# An antibody Fv against the helix and strand face of an Ahrensia response regulator

The target, a response regulator from Ahrensia (possibly a single domain of it): MVLDASSVIRKVAKRILTSEDMVVVEAKNSAEAISMASAQMPDYIIVDAGMNEGQSEDLIRQLRALDRKKDAKIICCMTQVDLASMMRAKRAGADEFLLKPFDRKQLMSQFRTIRKAA

The starting antibody Fv: VH: QVQLQESGPGLVKPSETLSLTCTVSGGSISSSNTHLGWIRQPPGKGLEWIGSIILSAGPNYNPSLKSRVTISVDTSKNQFSLKMNSMTAADTAVYYCARLDSYRDPENGPYSSTYIAYWGQGTLVTVSS VL: QSALTQPPSVSGAPGQRVAISCTGSSANIAIHPYYHWYQQLPRTAPKLLIYGGNQRPSGVPDRFSGSQSGTSASLVITGLQPEDEADYFCQSLDLRTLLAVFGTGTKVTVL

Binder residues carry the prefix H: or L: for the heavy or light chain, and target residues have none. Numbering is sequential along each chain.

The site comprised a loop around Gln80 and Val81, a helix from Leu83 to Arg91, and a strand bearing Phe97 and Leu99. In the starting model, L:Leu98 of CDR-L3 lay against both helix and strand, CDR-H2 ran along the helix, and CDR-H3 covered the loop.

Each mutant was compared with the baseline, the best design up to that point. Every structure, gain, loss and tie here was computed, not measured.

## CDR-L3 and the heavy-chain flanks

H:Gly58Tyr/L:Ile31Gln/L:Leu98Glu was predicted to be a large impairment. L:Leu98 had sat among Leu83, Met86, Met87, Lys90 and Phe97, L:Ile31 had rested on Leu99, and H:Gly58 had grazed Met87 and Arg91. The mutant could not be placed reliably. A carboxylate in that greasy patch was a plausible cause, though the other swaps may have contributed.

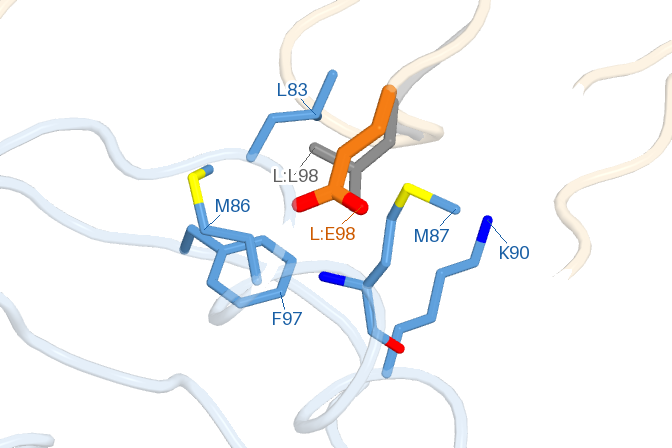
L:Leu98Glu laid onto the earlier pose, with the old side chain gray, the new one orange, and target Leu83, Met86, Met87, Lys90 and Phe97 blue. Only one of the repeated predictions is pictured each time, with dashes for its possible hydrogen bonds; the text follows the consensus of the predictions, so the two can differ.

Under L:Leu93Gly/L:Arg96Tyr, binding was computed to be disfavoured. Both original residues made only glancing contact, L:Leu93 with Leu83 and L:Arg96 with Asp95, Glu96 and Phe97. No dependable pose emerged, but glycine may have loosened CDR-L3, and tyrosine removed a positive charge beside acidic residues.

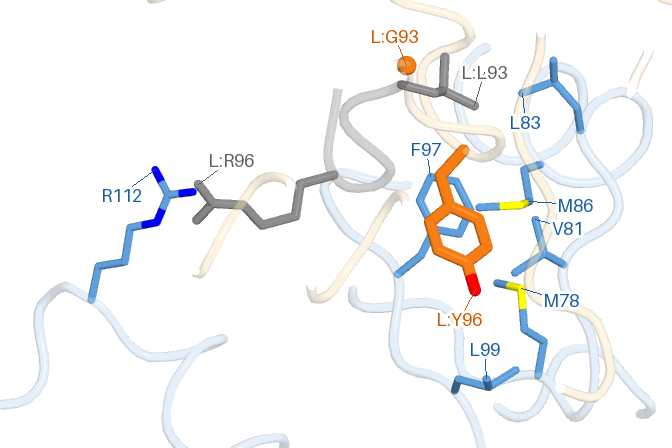
L:Leu93Gly/L:Arg96Tyr laid onto the earlier pose, with target residues including Leu83, Met86 and Phe97.

Versus the baseline, H:Arg104Val/L:Arg96Ile was the weaker predicted binder. H:Arg104 had brushed Gln80, and L:Arg96 the acidic start of the strand. The new arrangement was uncertain, and such light contacts explained little, although either arginine might have offered longer-range attraction.

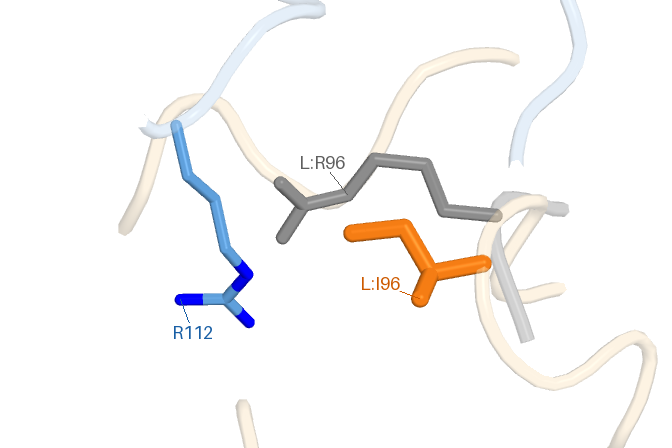
L:Arg96Ile, shown with target Arg112.

H:Gly58His/H:Tyr111Phe/L:Thr97Ile came out as a large computed impairment. H:Tyr111 had lain on Val81 and Leu99, while L:Thr97 just reached Lys90. The new contacts were unresolved. Since phenylalanine kept the aromatic ring, crowding at H:Gly58 seemed a likelier cause, but no swap was isolated.

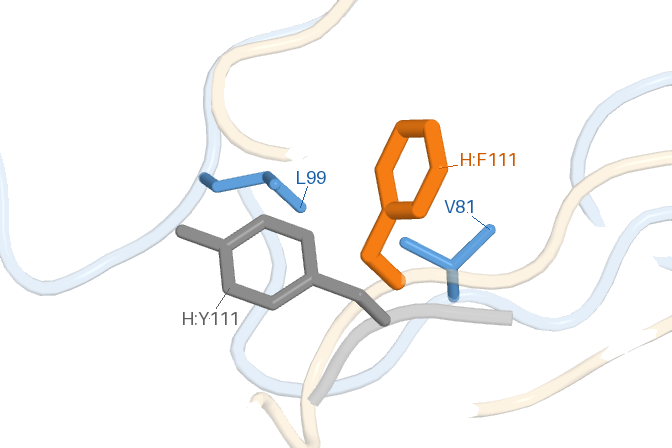
H:Tyr111Phe beside target Val81 and Leu99.

## CDR-H3 at the loop, CDR-H2 along the helix

With H:Tyr111Thr/H:Ser112Leu, modelled binding was essentially unaffected. The tyrosine's packing and the serine's hydrogen bond to the Val81 backbone gave way to faint contacts with Val81, while H:Ser56 gained a backbone hydrogen bond to Arg88. The ring therefore appeared dispensable. The baseline stayed as it was.

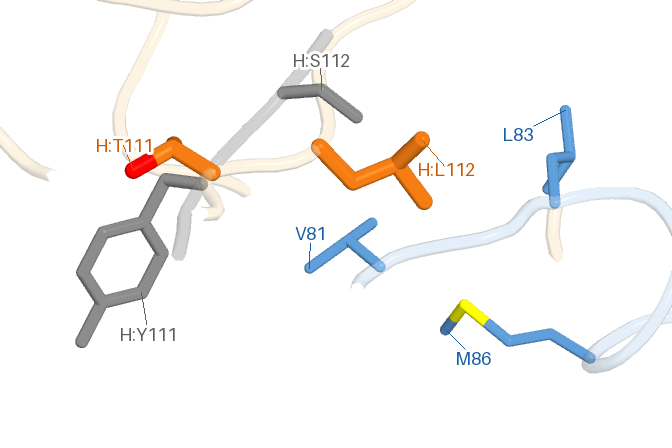
H:Tyr111Thr/H:Ser112Leu near target Val81, Leu83 and Met86, with the old binder laid onto the new pose.

Against the baseline, H:Ala57Asn/L:Leu98Val was expected to bind more weakly. H:Ala57 had fitted against Ala84 and Met87, its backbone hydrogen-bonded to Arg91. The model gave no trustworthy placement. Asparagine may have been too large or polar there, and valine too short to fill the leucine's patch.

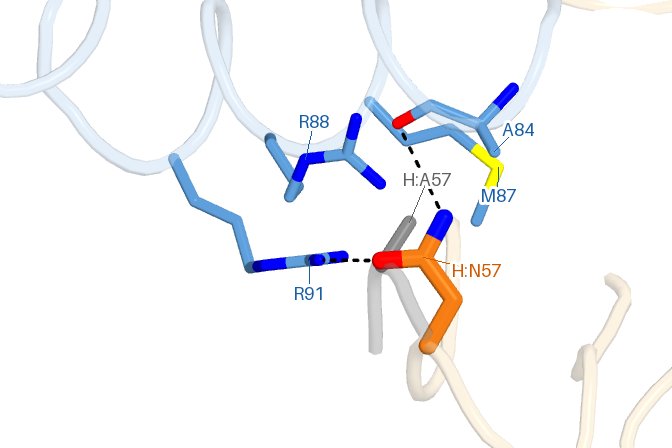
H:Ala57Asn with target Ala84, Met87, Arg88 and Arg91.

H:Gly58Trp/H:Pro59Asp was a predicted impairment. The glycine had skimmed Met87 and Arg91, and the proline's backbone had hydrogen-bonded to Arg91. The mutant's pose was unclear. Every mutant with a bulky ring at H:Gly58 had fared poorly, suggesting little room there, though other swaps always came along.

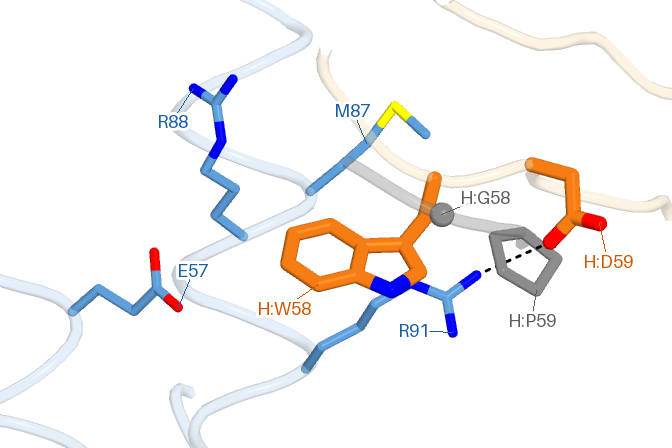
H:Gly58Trp/H:Pro59Asp with target Glu57, Met87, Arg88 and Arg91.

## Val81 and the patch between helix and strand

Under H:Arg104Phe/H:Ser112Thr/L:Leu95Phe, the modelled interaction was disfavoured. All three positions had faced the target loop: H:Arg104 near Gln80, H:Ser112 bonded to the Val81 backbone, and L:Leu95 against Val81. Added bulk may have crowded this corner, but there was no reliable pose to show it.

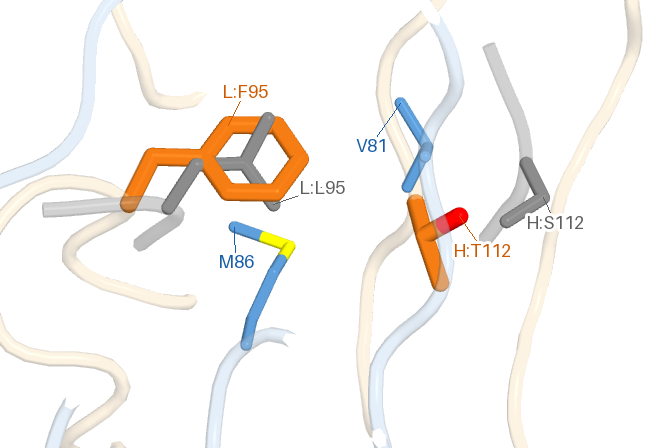
L:Leu95Phe and H:Ser112Thr with target Val81 and Met86.

Compared with the baseline, L:Ile31Leu/L:Leu98Arg was predicted to be a far weaker binder. The swap beside Leu99 was conservative, whereas arginine brought charge to the position facing Met86, Met87 and Phe97. No convincing pose was found. Taken with the glutamate mutant, this suggested that the patch tolerated neither charge.

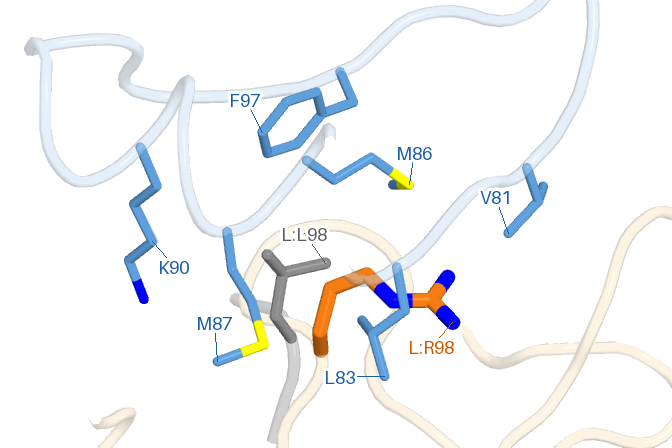
L:Leu98Arg laid onto the earlier pose, among target Val81, Leu83, Met86, Met87, Lys90 and Phe97.

H:Ser112Thr/L:Leu93Ile was a computed impairment. The serine had bonded to the Val81 backbone, and the leucine had lightly touched Leu83. Both swaps added branching next to the backbone, which might have distorted the loops, but the new contacts could not be established.

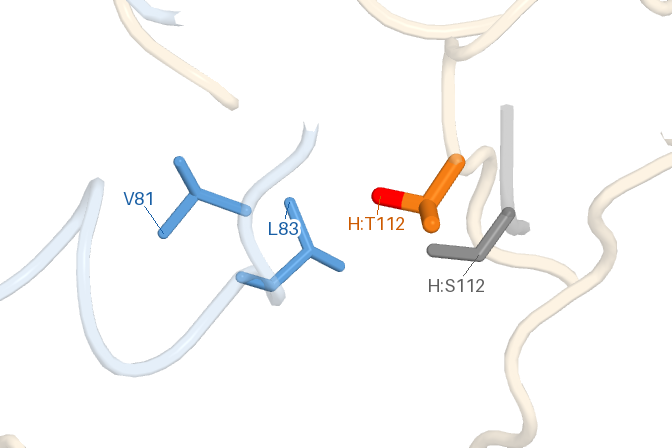
H:Ser112Thr beside target Val81 and Leu83.

Under H:Pro110Arg/L:Leu98Ile, binding was predicted to be favoured. The proline had simply rested on Gln80. The arginine made a backbone-to-backbone hydrogen bond with Val81, lay against Leu99 and bonded to the Lys100 backbone. Unlike proline, arginine has a backbone NH and a long side chain that donates hydrogen bonds, which plausibly suited the exposed target backbone.

L:Ile98 kept Met86, Met87, Lys90 and Phe97 but let go of Leu83. Elsewhere, H:Asn60 gained a hydrogen bond to Lys90, and H:Pro59 lost its bond to Arg91. The two swaps could not be credited separately, and both entered the baseline.

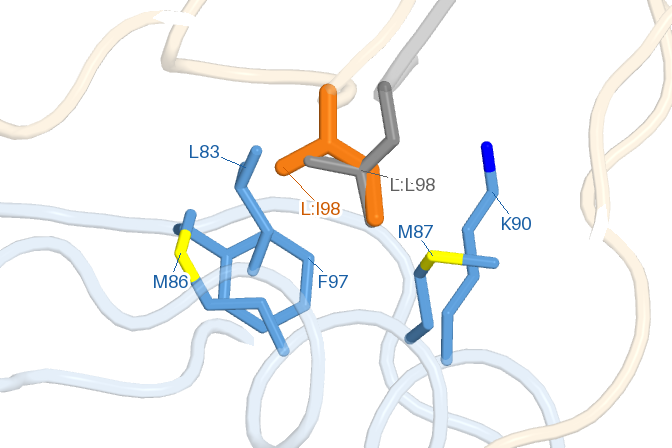
L:Leu98Ile among target Leu83, Met86, Met87, Lys90 and Phe97.

Versus this new baseline, H:Pro59Thr/L:Ile98Leu was modelled as an about equally good binder. Leucine regained Leu83 and gave up Lys90, while threonine traded the proline's packing on Arg91 for a slight touch of Met87. The bonds from H:Asn60 to Lys90 and H:Arg104 to the Val81 backbone disappeared, as did L:Leu95 packing on Val81. In return, H:Ala57 met Met87 and H:Ser112 made a backbone bond with Val81. Either isomer seemed to suit the patch, and the baseline was kept.

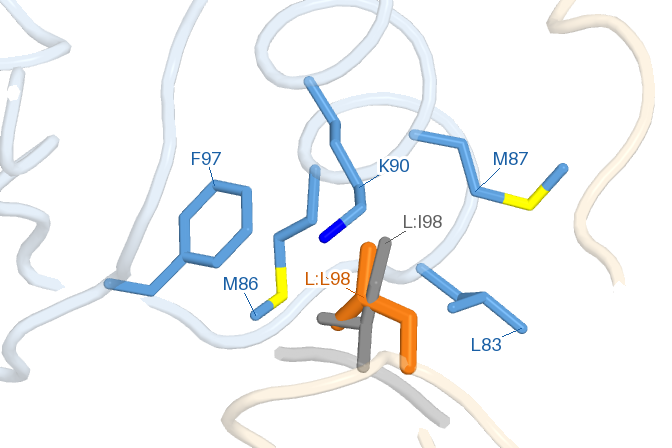
L:Ile98Leu among target Leu83, Met86, Met87, Lys90 and Phe97.

H:Ile54Ala/L:Ile98Val was a large predicted impairment. H:Ile54 had covered Leu83, Ala84 and Met87, and L:Ile98 had also pressed on Met87 and its neighbours. The mutant found no settled pose. Shortening both side chains probably removed too much hydrophobic contact with the helix.

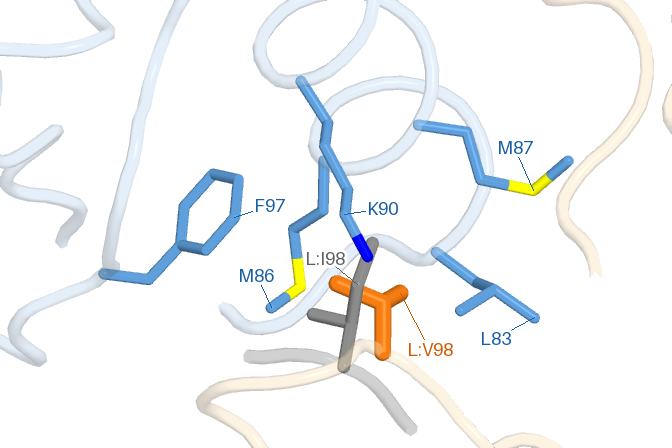
L:Ile98Val with target Leu83, Met86, Met87, Lys90 and Phe97.

## The strand edge and the rim around Val81

With H:Tyr111Leu/L:His32Arg, the computed interaction was favoured. The tyrosine had leaned on Leu99, whereas leucine only grazed Val81 and Leu99, and H:Ser112 now settled against Val81. Neither L:His32 nor its replacement touched the target consistently, so the contacts did not readily explain the gain. Both swaps were carried forward.

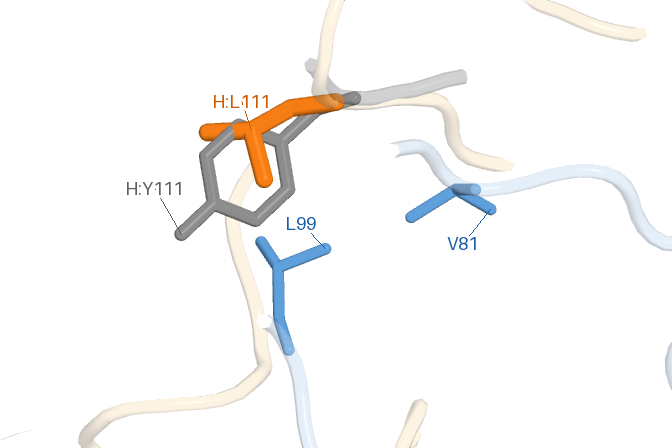
H:Tyr111Leu beside target Val81 and Leu99.

Relative to that baseline, H:Leu111Gly/L:Arg96Lys was expected to bind far more weakly. By now L:Arg96 lay against Glu96 and Gln110, with a salt bridge to Glu96 and a backbone-to-backbone bond with Phe97. Lysine kept only the packing on Glu96, and glycine made no steady contact. The bonds from H:Arg104 to Val81 and L:Thr97 to Lys90 were lost, and L:Ile31 replaced L:Leu95 against Val81. Charge alone may not have substituted for arginine's reach and shape, though glycine could also have loosened CDR-H3.

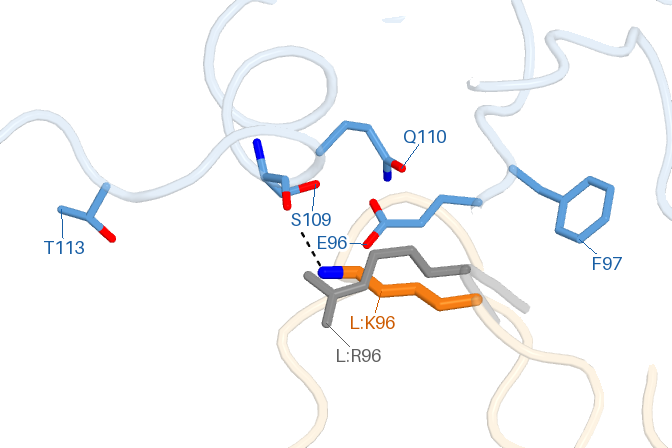
L:Arg96Lys with target Glu96, Phe97, Ser109, Gln110 and Thr113.

H:Ser112Asp/L:Leu95Thr was modelled as an impairment. Both positions still contacted Val81, but the aspartate sat close to Asp82, and H:Arg104 lost its bond to the Val81 backbone. Repulsion between the carboxylates was a reasonable inference.

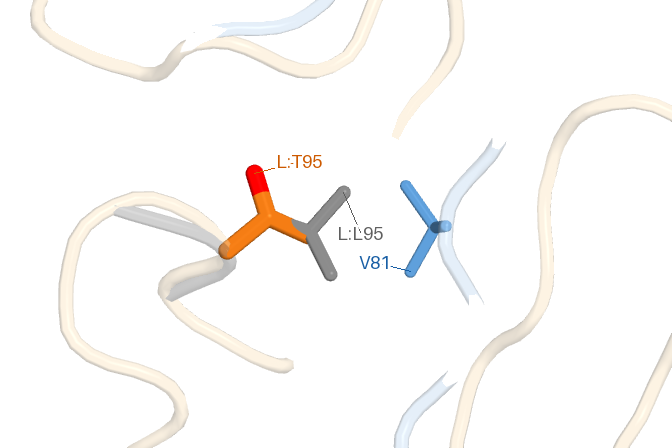
L:Leu95Thr beside target Val81.

Under L:Ile31Leu/L:Leu95Thr/L:Ala100Gln, binding was predicted to be favoured. Threonine lay against Val81 as leucine had, and the other two positions had no consistent target contact before or after. L:Ile98 picked up Leu83, which may have helped, although L:Arg96 came near the like-charged Lys73. The contacts singled out no swap, and all three were kept. Because L:Leu95Thr was tolerated here, H:Ser112Asp became the likelier cause of the preceding loss.

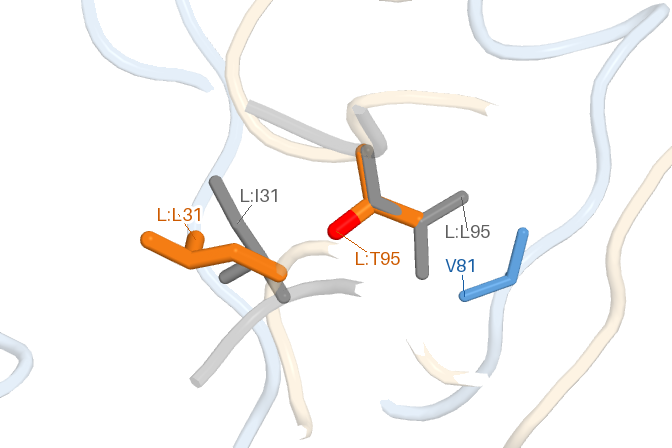
L:Leu95Thr and L:Ile31Leu with target Val81.

## The whole interface

That mutant was the best design overall, differing from the start by H:Pro110Arg/H:Tyr111Leu/L:Ile31Leu/L:His32Arg/L:Leu95Thr/L:Leu98Ile/L:Ala100Gln. It was predicted to be far better than the starting Fv, with moderate confidence in the modelled interface.

The final Fv: VH: QVQLQESGPGLVKPSETLSLTCTVSGGSISSSNTHLGWIRQPPGKGLEWIGSIILSAGPNYNPSLKSRVTISVDTSKNQFSLKMNSMTAADTAVYYCARLDSYRDPENGRLSSTYIAYWGQGTLVTVSS VL: QSALTQPPSVSGAPGQRVAISCTGSSANIALRPYYHWYQQLPRTAPKLLIYGGNQRPSGVPDRFSGSQSGTSASLVITGLQPEDEADYFCQSLDTRTILQVFGTGTKVTVL

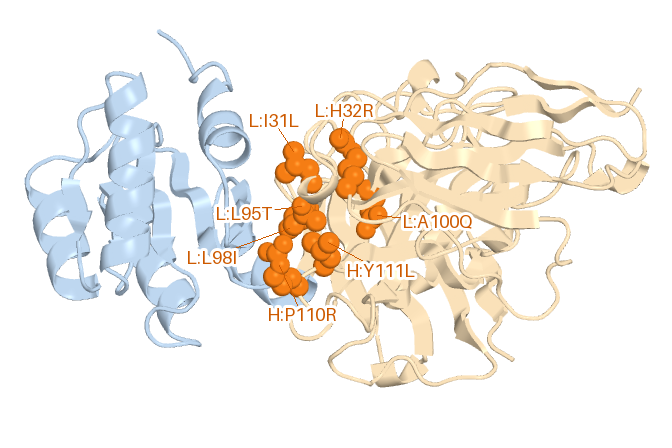
The whole final complex, with the target pale blue, the binder pale orange and the side chains that differ from the start as orange spheres.

The predictions favoured a hydrophobic centre: isoleucine or leucine at L:98 against Met86, Met87 and Phe97, with H:Ile54 covering Leu83, Ala84 and Met87. Around it they favoured arginines, with H:Arg104 and H:Arg110 bonding to target backbone and L:Arg96 pairing with Glu96. Compact residues suited the close approaches, namely H:Ala57 and H:Gly58 along the helix and H:Ser112 and L:Thr95 at Val81. No aromatic ring was needed at H:111.

The predictions argued against charge or a shorter side chain at L:98, trimming H:Ile54, bulky rings at H:58, replacing L:Arg96, and an acid at H:112 near Asp82. Every mutant combined swaps, so each of these preferences remained an inference.